# Shaping a nanobody against the flagellar protein FlgN

The target is FlgN, a flagellar protein from Clostridium, or possibly one domain of it. The site considered here is a helical surface that mixes charged side chains with leucine and methionine.

Target: MNNKLNDILIKEKQAIGEVLNLLEQQYNLIVKDDALGLESIISNIEKSNKEIAIVEMERRKITKGRSMKEVIDEYKDKELEKNYDDCIMLLEETKMQKDSNSILLKQALNYTNAMINMLKPQDKGAINTYNSYGKIRR

Starting nanobody: QVQLVESGGGLVQAGGSLRLSCAASGSTSSIKAMGWYRQAPGKQRDFLAVIRSGDVISYADSVKGRFTISRDNAKNTAYLQMNSLKVEDTAVYYCAAGRRFPGDFDYWGQGTQVTVSS

Co-folded model of the target and the binder:
Amino acid sequence: MNNKLNDILIKEKQAIGEVLNLLEQQYNLIVKDDALGLESIISNIEKSNKEIAIVEMERRKITKGRSMKEVIDEYKDKELEKNYDDCIMLLEETKMQKDSNSILLKQALNYTNAMINMLKPQDKGAINTYNSYGKIRR
Amino acid sequence: QVQLVESGGGLVQAGGSLRLSCAASGSTSSIKAMGWYRQAPGKQRDFLAVIRSGDVISYADSVKGRFTISRDNAKNTAYLQMNSLKVEDTAVYYCAAGRRFPGDFDYWGQGTQVTVSS
């Protein structure tokens, strides 16, 4: 029982770590403005998130709907507690990286828009296709 | 403030091995990850490996199977064991550490030269 749950938490740690690694690679691709790399990394991130979900489903089957805190309190297993705490920490780091990537992309877009406006301050019509174009091209 | 000092670099023949060390000192309680990068002259800095809390490890594809990262938490020291070295592994090797993964680490070492001769 404890060995199987610990094995699953170790798998979960590594799966979360891979998502974090890919998000950190994505950060670097954003900084380098590597459009081909950014396009190709999306499927890798999606696959890695799916792996986390699969492992979480396996964990929930073993814990039978109980929270990890309840299970840890029941077994009093320090290794189990450590592995679970590591997963929580990695998830927090992953969220921070995801948020940073989103902010960095948004900042890059805002800078580009500011530069475009400086180049054509007299002619708002330079981007006047936005009525049909901006709404359609999502 | 955190200071990172790399050591263990040097000259080695192709096929050989080196072990790099990175000792962290100062306000090390905020360090959640330590990693290794390298930069050859005229090239961008490349990610190699990172070790995070809970011994969660990631490697760049180019070094998987040849390089091994590890950590001694009591000494706040990370290690990079480099085996089967190739001439293209010649670079300055940098340690990085902090709260975030490699592209945006808070702290960087000054680097240690590794030269692989054929």

Every structure and outcome here is computed, and no affinity has been measured. Residues are numbered sequentially along each chain, without an antibody numbering scheme. A script picks the mutations, always in the nanobody's binding loops (CDRs), and each design is built on and compared with the running best.

## Design 1: V56T and S58Y

The starting nanobody has no reliable placement on FlgN, so its residues have no known contacts. What happens when CDR2 trades Val56 for a polar threonine and Ser58 for tyrosine?

Prediction: A loss in modelled binding. The placement stays uncertain, leaving no contacts to explain why.

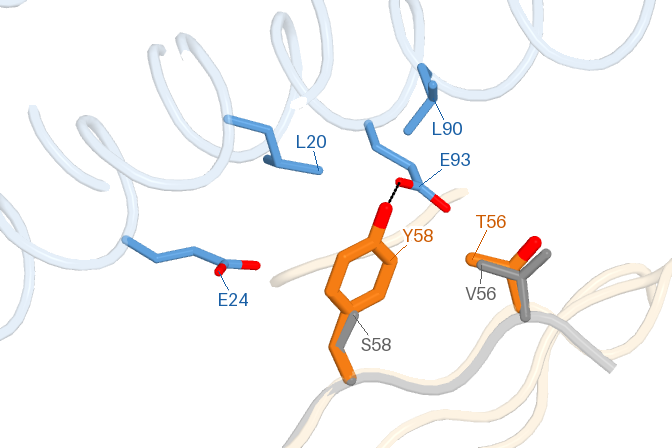
V56T and S58Y near target Leu20, Glu24, Leu90 and Glu93, with the old binder overlaid on the new pose (old side chains gray, new orange, target blue). Each close-up shows one of several predicted models, with close polar atoms joined by dashes; the text follows the consensus of the predictions, so the two can differ.

## Design 2: K32V, S58Y and F101L

How does the same tyrosine fare when CDR1 loses the charge of Lys32 and CDR3 loses the ring of Phe101?

Prediction: This is a poorer predicted binder, again without a dependable pose.

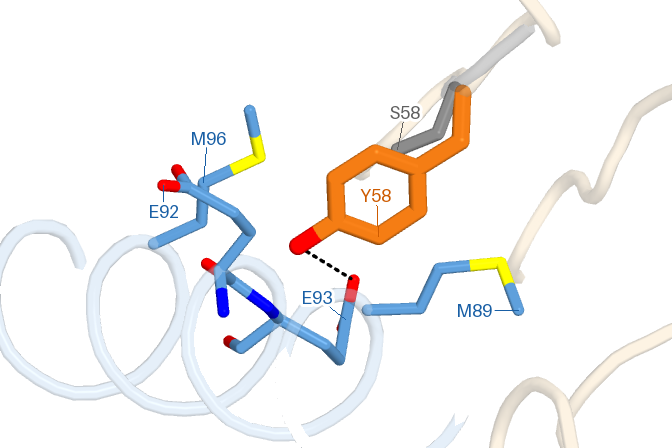
S58Y near target Met89, Glu92, Glu93 and Met96, old binder overlaid.

## Design 3: G54R and S58L

What do a positive charge at Gly54 and a hydrophobic leucine at Ser58 do for CDR2?

Prediction: The modelled interaction gets weaker, and no clear interface emerges.

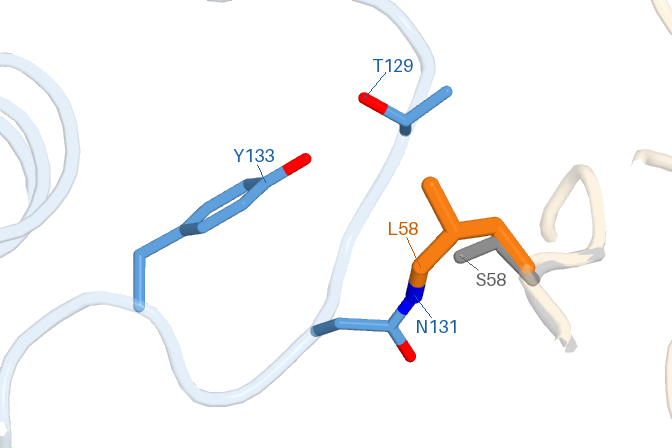
S58L near target Thr129, Asn131 and Tyr133, old binder overlaid.

## Design 4: R52Y and P102F

Aromatic rings can bury plenty of surface. How do they serve in place of Arg52 in CDR2 and Pro102 in CDR3?

Prediction: The nanobody is less likely to bind, by the model, and its position remains unresolved.

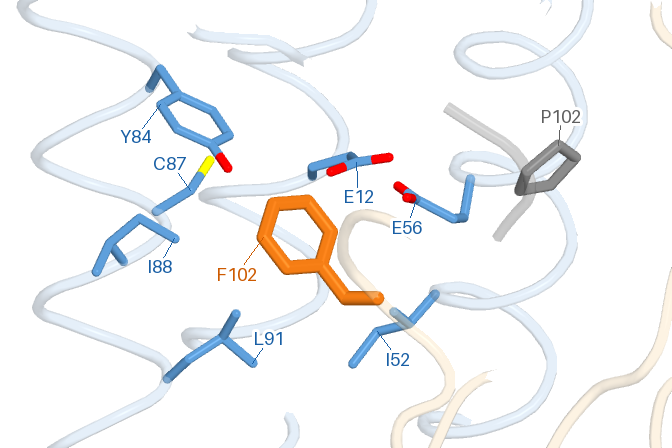
P102F near target Ile52, Tyr84, Ile88 and Leu91, old binder overlaid.

## Design 5: R100Q, G103F and D104F

What if CDR3 gives up the charges of Arg100 and Asp104 and gains two phenylalanines?

Prediction: The more hydrophobic loop is predicted to destabilize the complex, with no trustworthy contacts to interpret.

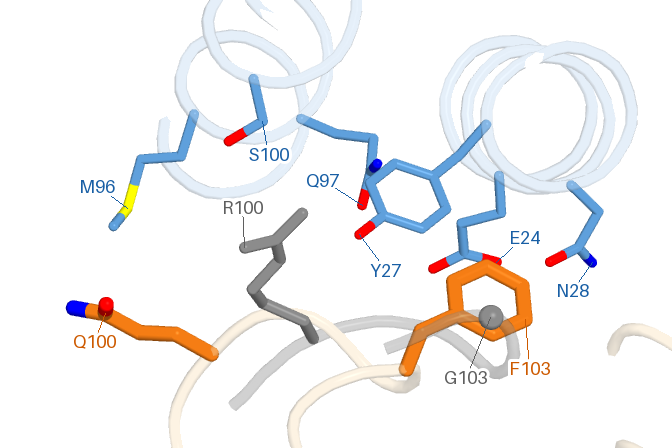
G103F and R100Q near target Glu24, Tyr27, Met96 and Gln97.

## Design 6: D55Q, S58W and G103Y

How does the nanobody respond to neutralizing Asp55 and placing large rings at Ser58 in CDR2 and Gly103 in CDR3?

Prediction: A predicted loss follows, and the docking is still ambiguous.

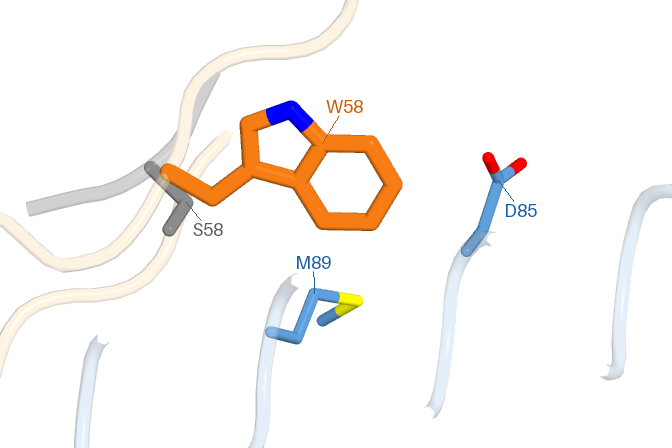
S58W near target Asp85 and Met89, old binder overlaid.

## Design 7: S58T, R100W and F101L

What comes of adding a methyl group at Ser58 while CDR3 swaps Arg100 for tryptophan and Phe101 for leucine?

Prediction: Modelled binding weakens, and no convincing pose appears.

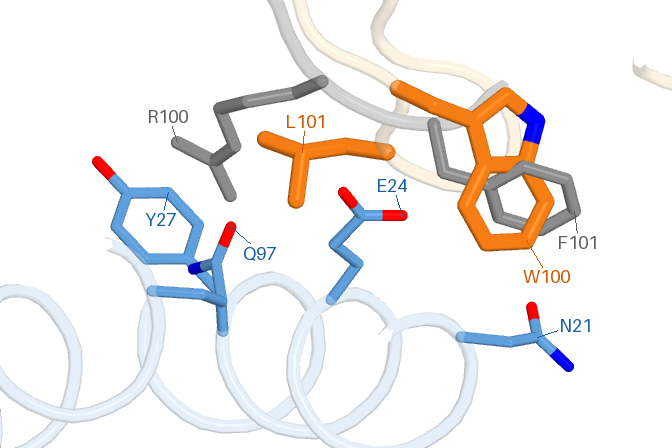
F101L and R100W near target Asn21, Glu24, Tyr27 and Gln97, old binder overlaid.

## Design 8: D55N, R100G and G103P

Glycine loosens a backbone and proline restrains it. What does reshaping CDR3 this way do, alongside a neutral amide at Asp55?

Prediction: The result is a poorer predicted binder that also finds no settled site. The starting sequence remains the running best.

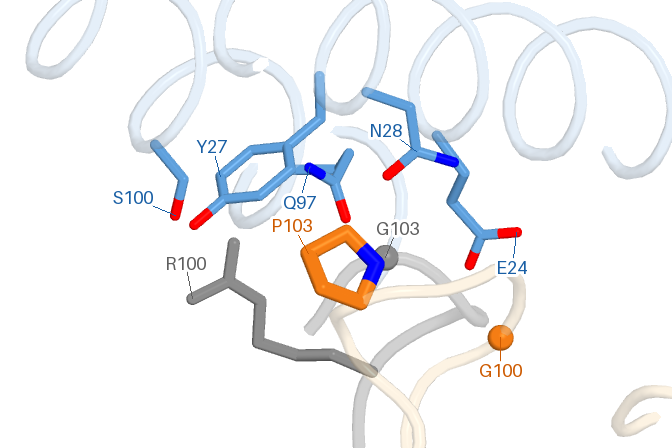
G103P and R100G near target Glu24, Tyr27, Asn28 and Gln97.

## Design 9: S58N, P102H and G103R

Ser58, Pro102 and Gly103 have no established partners. What happens when they become asparagine, histidine and arginine?

Prediction: A large predicted gain makes this the running best, now with a defined pose. Arg103 forms a salt bridge with target Glu24, packs against it and makes a backbone hydrogen bond with it, while also hydrogen-bonding to target Asn21. Asn58 hydrogen-bonds to target Glu18 and rests against Asn21. His102 only grazes the surface.

Polar and positive groups plausibly suit this acidic stretch of helix, though the three mutations share the credit.

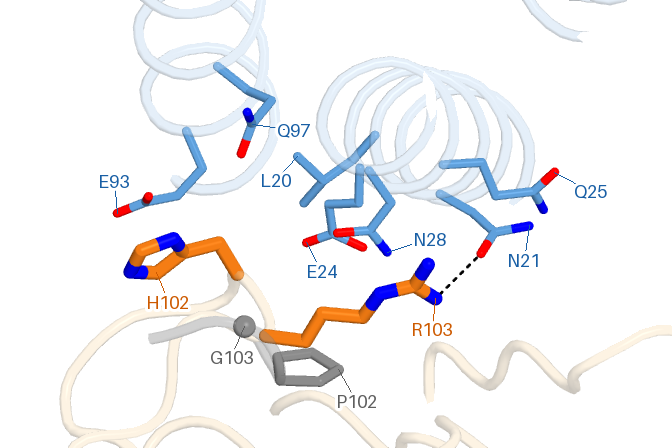
G103R and P102H near target Asn21, Glu24, Glu93 and Gln97, old binder overlaid.

## Design 10: F101H and H102S

In CDR3, Phe101 lies against target Met89, Leu90 and Glu93, while His102 brushes Leu20, Glu24, Glu93 and Gln97. What do smaller side chains do here?

Prediction: The modelled interaction gets stronger, and both mutations carry forward. His101 keeps Met89 and Glu93 but releases Leu90, and Ser102 packs against Glu93 and hydrogen-bonds to it. That closer fit may outweigh two lost hydrogen bonds, from binder Asp55 to target Gln14 and from binder Arg103 to target Asn21.

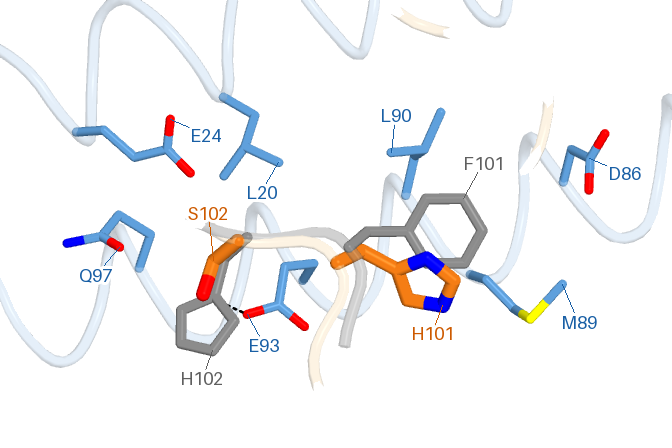
F101H and H102S near target Met89, Leu90, Glu93 and Gln97.

## Design 11: S53R, G54Y and R103D

In CDR2, Ser53 has no steady partner and Gly54 makes a backbone hydrogen bond with target Lys13. Arg103 pairs with target Glu24. What follows from enlarging the first two and reversing the charge of the third?

Prediction: The complex is predicted to be much less stable. Tyr54 keeps the Lys13 bond, packs against target Asp86, Met89, Leu90 and Glu93, and hydrogen-bonds to Glu93. But Arg53 scarcely reaches Glu93, and Asp103 holds nothing.

The pose shifts, giving binder Asp55 a salt bridge to target Lys82 while binder Arg52 loses target Leu20 and Glu24. With both arginine bridges to Glu24 gone, charge repulsion is a plausible cause, although the added CDR2 bulk could contribute.

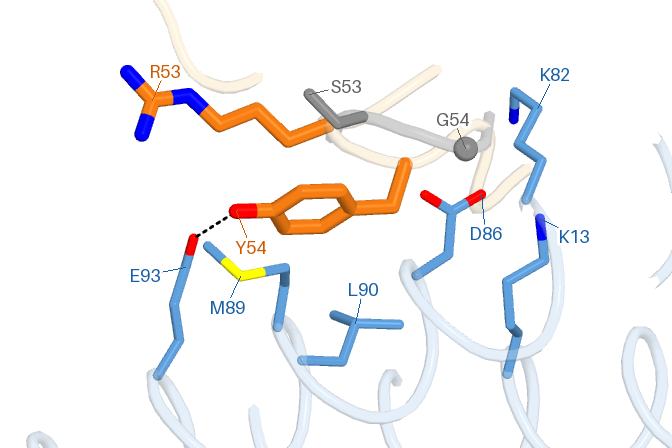
G54Y and S53R near target Lys13, Asp86, Met89, Leu90 and Glu93.

## Design 12: V56L and R103T

Val56 in CDR2 sits against target Lys13 and Leu90, and Arg103 bridges to Glu24. How do a longer hydrophobe and a neutral threonine compare?

Prediction: Binding is less likely, by the model. Leu56 keeps Leu90 but trades Lys13 for Gln14. Thr103 retains the packing and backbone bond with Glu24 but cannot form a salt bridge. Binder Gly54 and Ser102 lose their hydrogen bonds, while framework Asp46 gains a bridge to target Lys32. The missing charge at 103 may matter, as may a disturbed fit in CDR2.

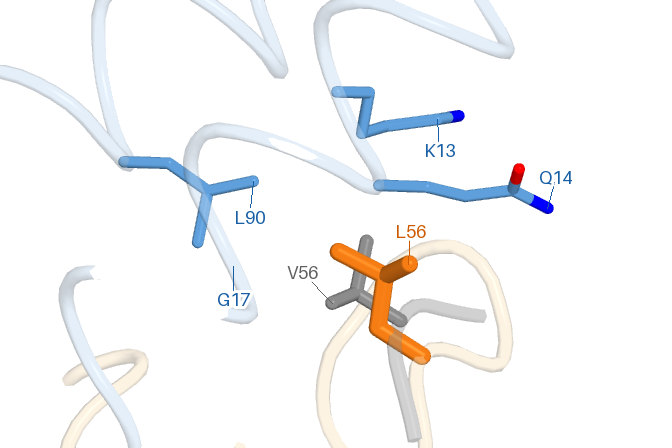
V56L near target Lys13, Gln14, Gly17 and Leu90.

## Design 13: V56W and N58H

Val56 touches target Lys13 and Leu90, and Asn58 leans on target Asn21. What happens when both become rings?

Prediction: The predicted loss is large, and the model no longer places the nanobody reliably. Tryptophan may be too big for this spot against the helices, but the histidine's part cannot be separated.

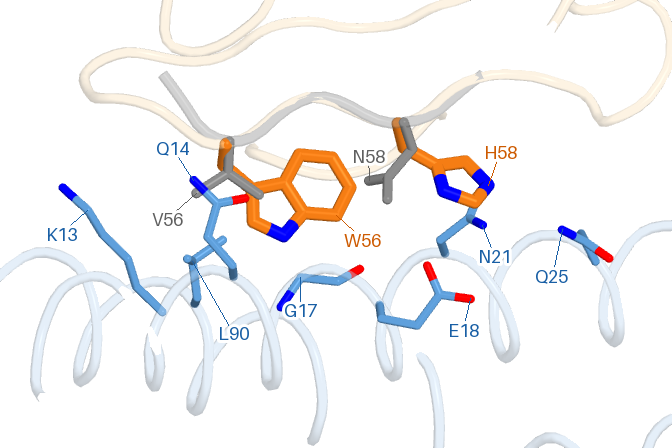
V56W and N58H overlaid on the earlier pose, near target Lys13, Gly17, Asn21 and Leu90.

## Design 14: G54T and H101A

Gly54 offers target Lys13 only a backbone hydrogen bond, and His101 contacts target Met89 and Glu93. What if the first grows and the second shrinks?

Prediction: This is a better predicted binder and becomes the running best. Thr54 keeps the Lys13 bond and adds packing against target Asp86 and Leu90, while Ala101 touches only Met89. Binder Val56 now meets target Gly17, and Ser102 loses its hydrogen bond to Glu93. The two mutations may together let CDR2 sit more snugly.

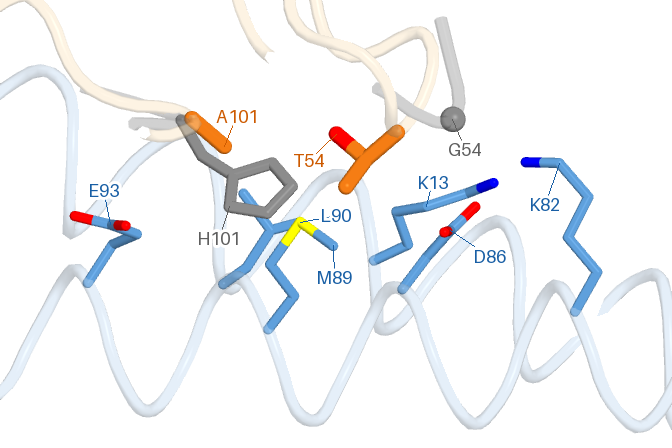
G54T and H101A near target Lys13, Asp86, Met89, Leu90 and Glu93.

## Design 15: S53R and D55F

In CDR2, Ser53 skims target Lys82 and Met89, and Asp55 just reaches Lys82. What do larger side chains make of these light contacts?

Prediction: The modelled interaction gets far weaker and the defined pose disappears. Crowding, or an unfavorable charge change near Lys82, could be responsible, but the contacts cannot say.

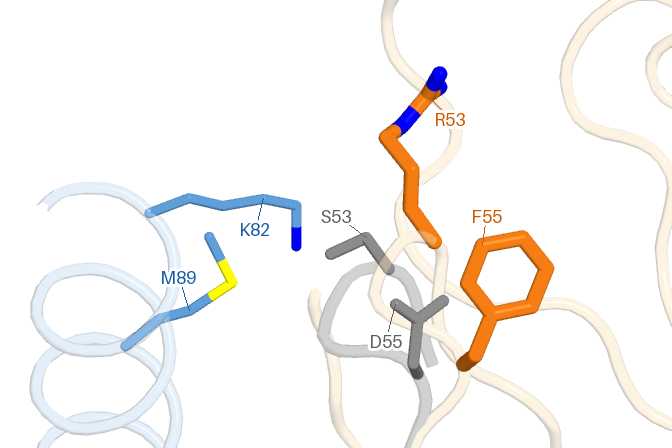
S53R and D55F overlaid on the earlier pose, near target Lys82 and Met89.

## What FlgN wants from a binder

Design 14 is the best overall, a far better predicted binder than the start, with a confidently modelled interface. It carries G54T, S58N, F101A, P102S and G103R.

Its sequence: QVQLVESGGGLVQAGGSLRLSCAASGSTSSIKAMGWYRQAPGKQRDFLAVIRSTDVINYADSVKGRFTISRDNAKNTAYLQMNSLKVEDTAVYYCAAGRRASRDFDYWGQGTQVTVSS

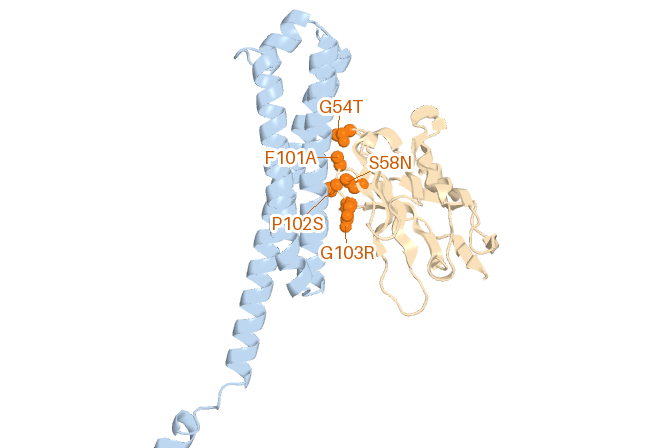
The whole complex, with the target pale blue, the binder pale orange and side chains that differ from the start as orange spheres.

The predictions favor arginines facing the target's glutamates. Binder Arg52 and Arg103 both form salt bridges with Glu24, and Arg100 forms one with Glu93. Their long side chains also pack, Arg52 against target Leu20 and Arg100 against Met96.

Elsewhere, compact side chains are favored. Binder Thr54 meets target Lys13, Asp86 and Leu90, Val56 lies against Lys13 and Gly17, Asn58 against Asn21, and Ala101 against Met89. A small serine is accepted at 102.

The predictions argue against replacing Arg103 with an acidic or neutral residue, placing arginine at 53, or adding bulk at 54 to 56. Every mutation was tested in combination, so these are preferences inferred from whole designs.